The target was the UPF0250 protein FLL45_14045 from Gammaproteobacteria, possibly one domain of it, with this sequence: MTDEKNITDEQSAEESLWEFPCDFMFKAMAHAVEGVEDEIVAAIQQHVPGDYTPSLNPSRTGKYVSVTVNFTATSKQQLDEIYVSVNAIENVKFCL

The site was a face of β-strands bordered by loops and a helix. The starting design was a 64-residue helical minibinder: SPIEEAIEEVEEMEEQLQEIKREQAESARKKGKEGILKNVQKQYKKIKKKLRKEKEELKELLDD

Predicted complex (target, then binder):
């Protein structure tokens, strides 16, 4: 054994909260404009290649839409990058 | 009025935030994903605070 553990106790505690690979149900709320779900899928595809079929749930008045995309994340960093990319879309209001 | 319409839009966003939070928390709970659940709660608090502040600022524009 030539290497010691590279992970501090703090990093180990954070990793115990997350298990990767992780099936993630990603949700974004956006303006209900044509093609917004395609923009969201494209942003996710930059980080997680694959074919995605988003689910759309319009808001009460129809001005907004909740877009759900399920994907498998491989790290916390990958998830954070996806959040950044989707939040950068003009029509996207927020993501959870 | 345009300001009243903006307030209604923020309130609708608050409704969607609650629903999205509920759906994601339920999914994370069913899968036993504590990291996701904690993240959902953290993001919810941030977004809720932002929307509440936006609504308060809009209401001040209606009051003299």
């Amino acid at each position: 054994m030539t290497d010691e553990k590279n992970i501090t106790d703090e990093q180990s505690a954070e990793e115990s909260l997350w298990e990767f690979p992780c099936d993630f149900m990603f949700k974004a709320m956006a303006h209900a404009v044509e093609g917004v779900e395609d923009e969201i899928v494209a942003a996710i595809q930059q980080h997680v290649p694959g074919d995605y079929t988003p689910s759309l749930n319009p808001s009460r008045t129809g001005k907004y839409v909740s877009v759900t995309v399920n994907f498998t994340a491989t790290s916390k960093q990958q998830l954070d990058e996806i959040y950044v990319s989707v939040n950068a879309i003009e029509n996207v209001k927020f993501c959870l | 009025s345009p300001i009243e319409e903006a307030i209604e839009e923020v309130e609708e966003m608050e409704e969607q935030l609650q629903e999205i939070k509920r759906e994601q928390a339920e999914s994370a709970r069913k899968k036993g994903k504590e990291g996701i659940l904690k993240n959902v709660q953290k993001q919810y608090k941030k977004i809720k605070k932002k929307l509440r502040k936006e609504k308060e600022e809009l209401k001040e524009l209606l009051d003299d």

The binder's first helix lay across target K27, M29, F94 and L96 and reached the polar target loop from S59 to K63. Its second helix met target W18, F24 and Y83. Binding was never measured, and every structure and outcome here was computed. Below, residues belong to the binder unless assigned to the target.

The I36F variant was predicted to leave the binder about as able to bind the target. On the second helix, phenylalanine kept isoleucine's contacts with target W18 and F24 but lost target C22. The larger ring brought no evident benefit, and the starting design stood.

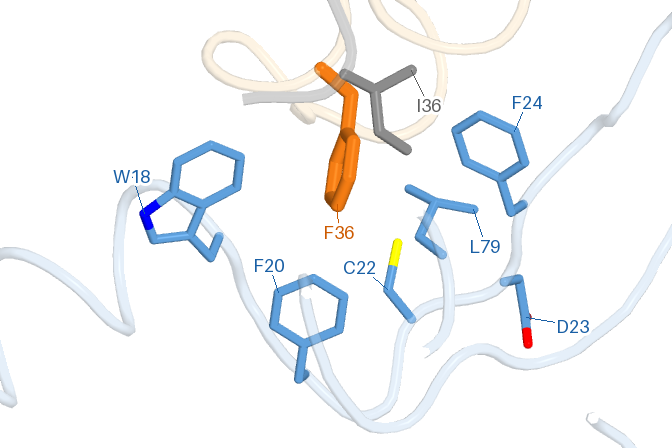
I36F beside target W18, C22 and F24, with the old side chain gray, the new one orange and target residues blue. Throughout, dashed lines are the polar contacts of just the one model drawn; the text follows the consensus of the predictions, so the two can differ.

Relative to the starting design, M13I+L17Q+E23D weakened the predicted association and was dropped. Along the first helix, I13 lost target K93 and Q17 lost target L96, while D23 preserved the salt bridge to target K27. A polar amide probably suited the greasy patch at target F94 and L96 poorly, though the mutations were not separated here.

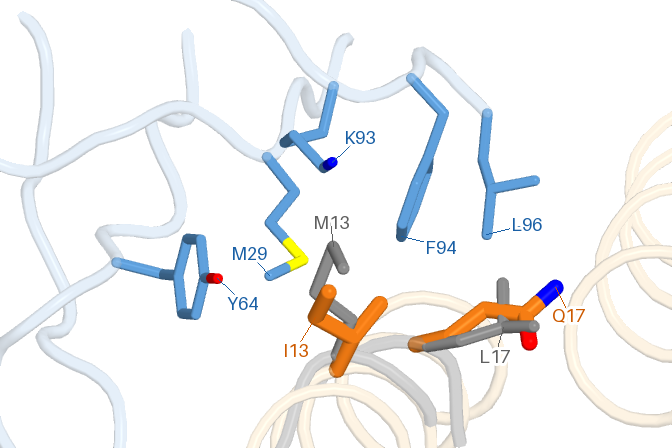
M13I and L17Q near target M29, Y64, K93, F94 and L96.

The modelled interaction of the Q43L variant gained strength over the starting design. Glutamine on the second helix had only grazed target L96, whereas leucine settled against both target Y83 and L96. A nonpolar side chain seemed the better match for these hydrophobic neighbours, and this became the best design so far.

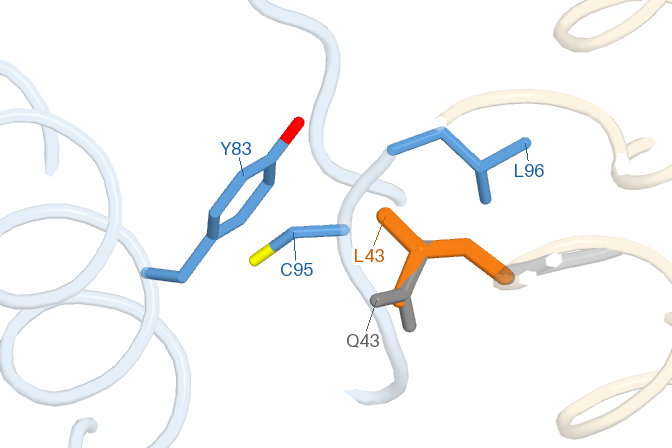
Q43L beside target Y83, C95 and L96.

K38M was expected to leave binding much as it was. Like lysine, methionine rested on target L17, and it also reached target E14. That extra contact at the rim apparently added little, so K38 stayed.

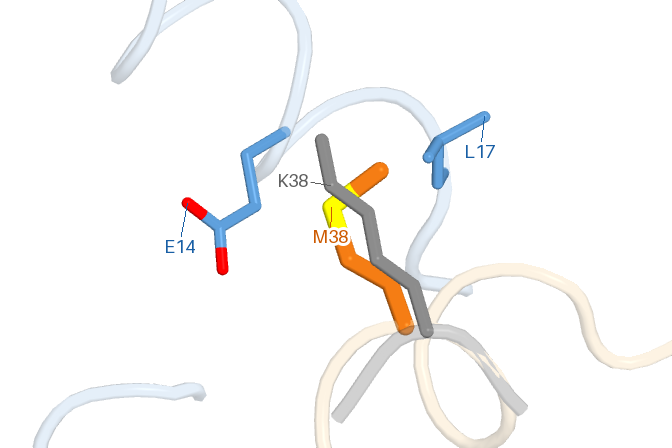
K38M with target E14 and L17.

Relative to the best design so far, L17Q alone greatly weakened the predicted association and was rejected. The binder's leucine had lain against target F94 and L96, but the variant could not be placed reliably on the target. The likely cause was putting an amide where it had few hydrogen-bonding partners.

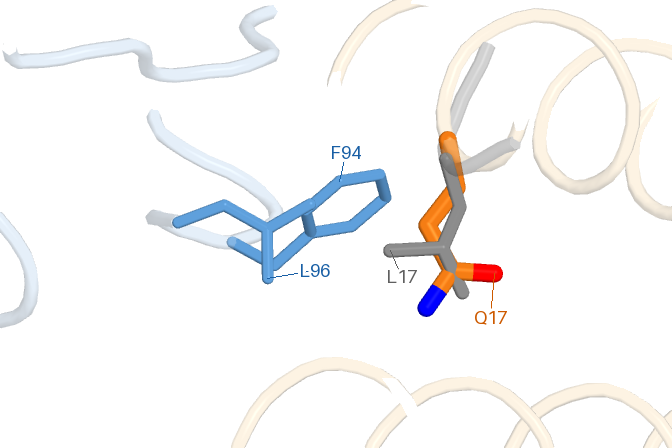
Binder mutation L17Q with target F94 and L96.

The computed interaction of M13I+E15Q+Q24W lost much of its strength, and the variant was discarded. I13 no longer met target M29, and Q15 gave up the salt bridge to target R60. W24 kept a hydrogen bond to the backbone of target M25 and reached target F24, but both it and binder L17 lost target L96. The bulky ring may have shifted the helix, although the other mutations could also have contributed.

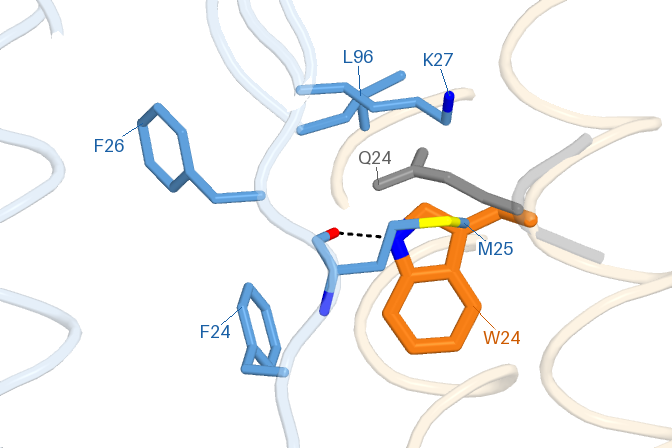
Q24W among target F24, M25, K27 and L96.

The K38V variant was predicted to bind about as well as the best design so far and was not adopted. Valine touched target L17 as lysine had, suggesting again that the charge there mattered little.

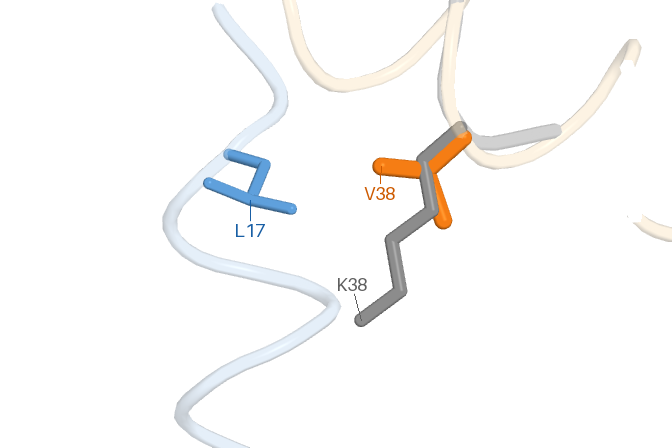
K38V next to target L17.

E9D+I36V strengthened the predicted association, and both mutations were carried forward. D9 kept the salt bridge to target K63 with less packing, and V36 held target W18 and F24 while releasing target C22. Elsewhere, Q24 gained packing against target M25, and N39 lost its hydrogen bond to target Y83. These contacts did not clearly explain the gain.

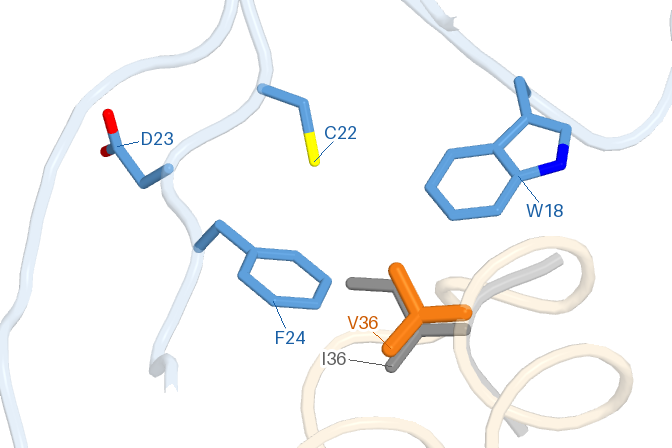
I36V beside target W18, C22 and F24.

The modelled interaction of E12Y+E34D+G35V lost a great deal of strength, and the variant was set aside. E12 had hydrogen-bonded to the target loop at S59, R60 and T61, while E34 had touched target L17 and G35 had shared a backbone hydrogen bond with it. No dependable arrangement emerged for the variant. Tyrosine may have fitted the polar loop badly, or valine may have crowded a close approach.

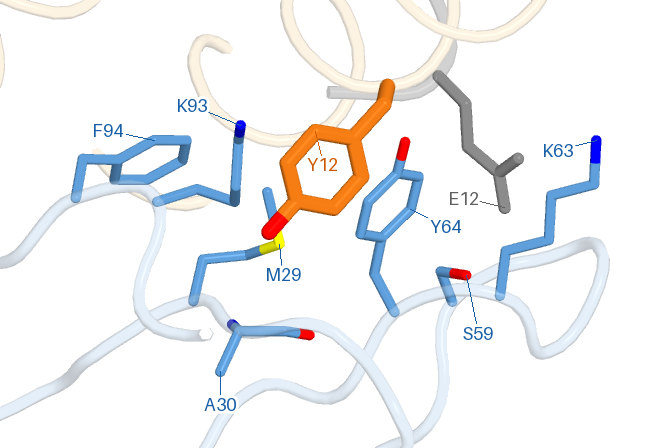
E12Y, with the variant laid onto the earlier design's pose, near target M29, S59, K63 and Y64.

The E12D+I20M+G35A variant was predicted to be better able to bind, and it became the best design so far. D12 retained the hydrogen bonds to the target loop despite its shorter reach. M20 added target A28 and S66 to isoleucine's contacts, and A35 exchanged the backbone hydrogen bond for packing against target L17 and W18. Q16 also gained a hydrogen bond to the backbone of target N57. A closer fit was a plausible reason, but no single mutation could be credited.

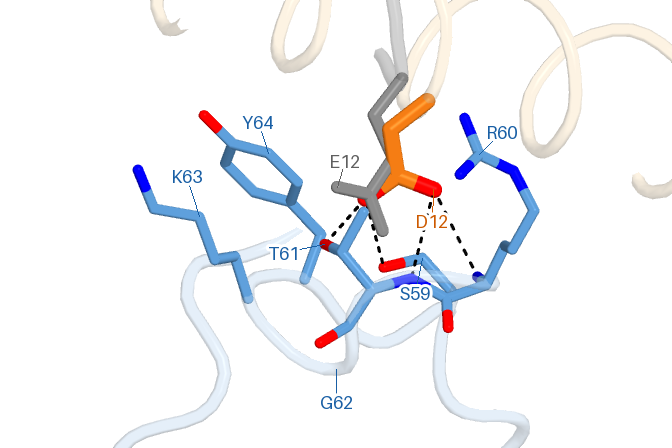
E12D at target S59, R60, T61 and Y64.

Q16E+K38H+I47V did not appreciably alter the computed association and was not kept. E16 stayed against target M29 and S66 and bonded to target N57, but lost target S59 and the hydrogen bond to target S66. H38 merely brushed target E14, and V47 still met target F94. Small gains and losses may have cancelled.

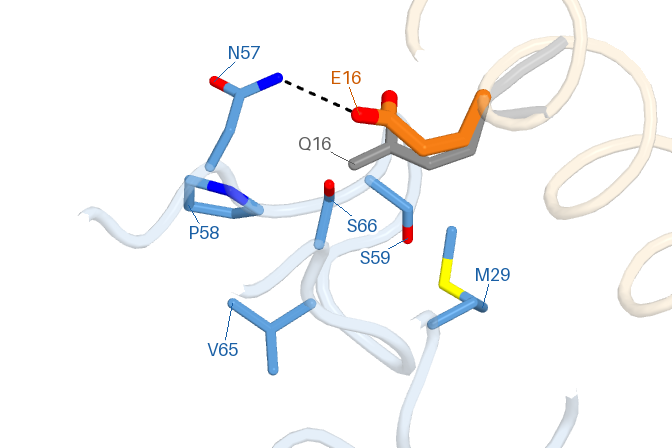
Q16E among target M29, N57, S59 and S66.

The predicted interaction of D9S+E19R+E23L roughly kept the strength of the best design so far, which remained in place. S9 replaced the salt bridge to target K63 with a hydrogen bond and touched target Y64. R19 bonded to target N57, which glutamate had scarcely reached. L23 still lay against target K27 but lost that salt bridge and target M25. Neither ion pair appeared indispensable in this combination.

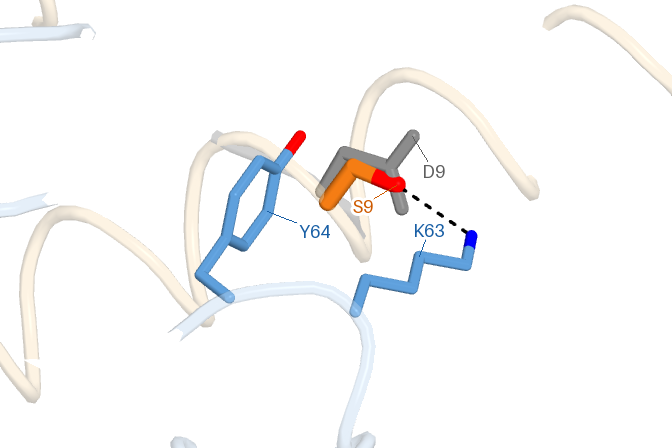
D9S beside target K63 and Y64.

K31Q was expected to leave the binder about equally able to bind and was passed over. Both side chains, late in the first helix, only skimmed target D23, so there was probably little to gain or lose.

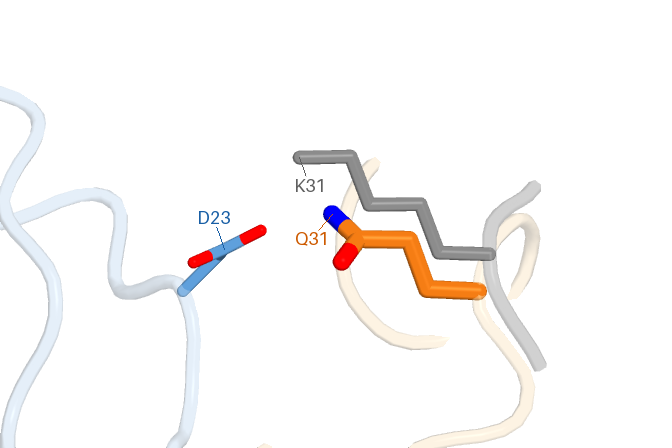
K31Q near target D23.

Relative to the best design so far, Q16M+Q24A+V36I left the modelled association about the same and was not retained. M16 traded glutamine's hydrogen bonds for added packing against target P58 and V65. A24 kept only target K27, losing the bonds to the target backbone at M25 and L96, and I36 met the same aromatic rings as valine. Either the lost bonds mattered little or the new contacts offset them.

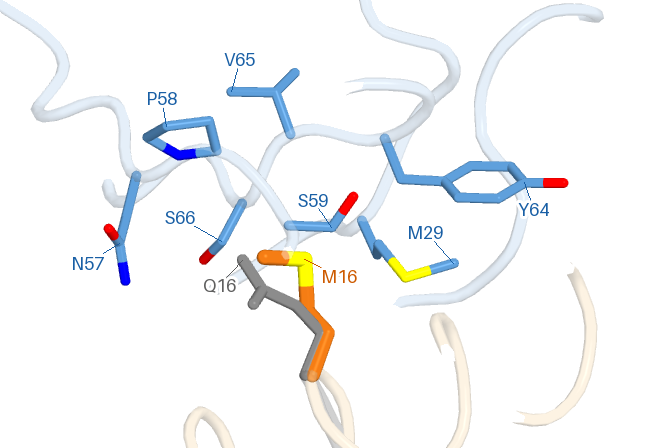
Q16M among target M29, P58, S59, V65 and S66.

The computed interaction of D9E+D12Q+Q24W lost strength sharply, and the variant was rejected. E9 preserved the contacts with target K63. Neutral Q12 still bonded to target T61, but no longer to target S59 or the loop's backbone, and W24 again lost target L96. Since alanine at 24 had been tolerated without that contact, tryptophan's bulk and the loss of the acid at 12 were the likelier causes, though neither was isolated.

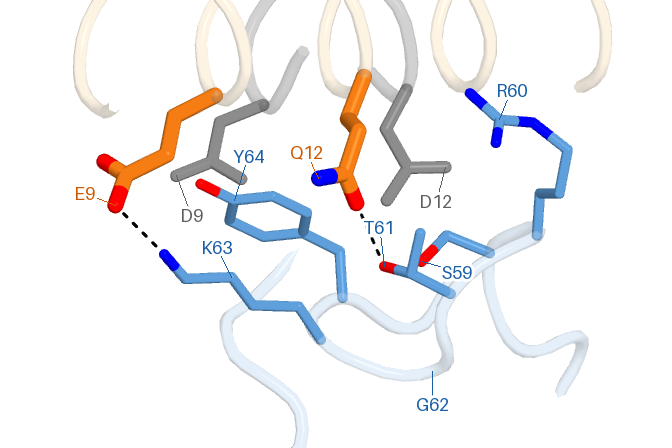
D12Q and D9E at target S59, R60, T61 and K63.

The Q16L+Q24A+N39H variant was predicted to bind better and was adopted. L16 gave up glutamine's hydrogen bonds but added packing against target Y64 and V65, while A24 again touched only target K27. Where asparagine had met just target W18, H39 also lay against target F24 and Y83 and hydrogen-bonded to the latter. L51 reached target F94, although binder L17 lost target F94 and L96. Because Q24A had also appeared in a neutral variant, the fuller packing at 16 or 39 seemed the more probable source of the gain.

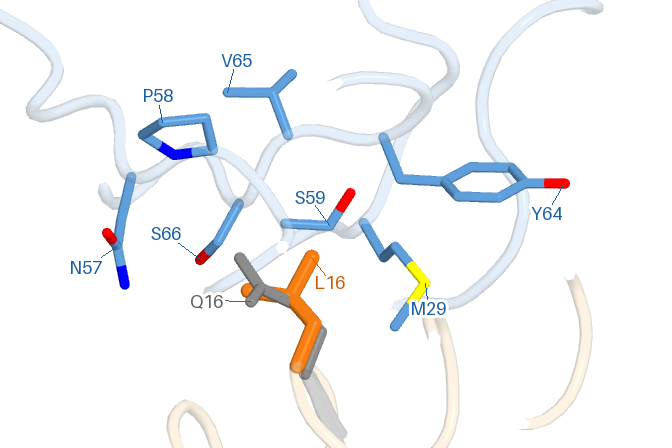
Q16L among target M29, S59, Y64, V65 and S66.

That variant was the best overall, with far stronger predicted binding than the start. It carried E9D+E12D+Q16L+I20M+Q24A+G35A+I36V+N39H+Q43L: SPIEEAIEDVEDMEELLQEMKREAAESARKKGKEAVLKHVQKLYKKIKKKLRKEKEELKELLDD

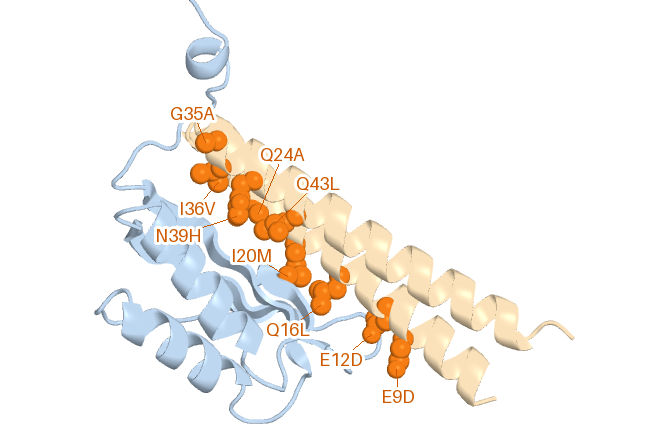
The final complex, with the target pale blue, the binder pale orange and side chains that differ from the start as orange spheres.

Overall, the predictions favored nonpolar coverage of the target's strands with a polar anchor at the loop. On the first helix, that meant leucine at 16 and methionine at 20 around target M29 and S66, and an acid at 12 bonding to target S59 through T61. On the second, it meant alanine at 35, valine at 36 and histidine at 39 around target W18, F24 and Y83, with leucine at 43 against target Y83 and L96. Only the gain at 43 was traced to a single mutation, and the others were favored in combination. Positions 31 and 38 tolerated the changes tried, and the salt bridges from 9 and 23 looked replaceable. The predictions argued most directly against glutamine in place of leucine at 17, even though that leucine's contacts had lapsed in the final model. With less certainty about the individual causes, they also disfavored tryptophan at 24, tyrosine or glutamine at 12, and valine at 35.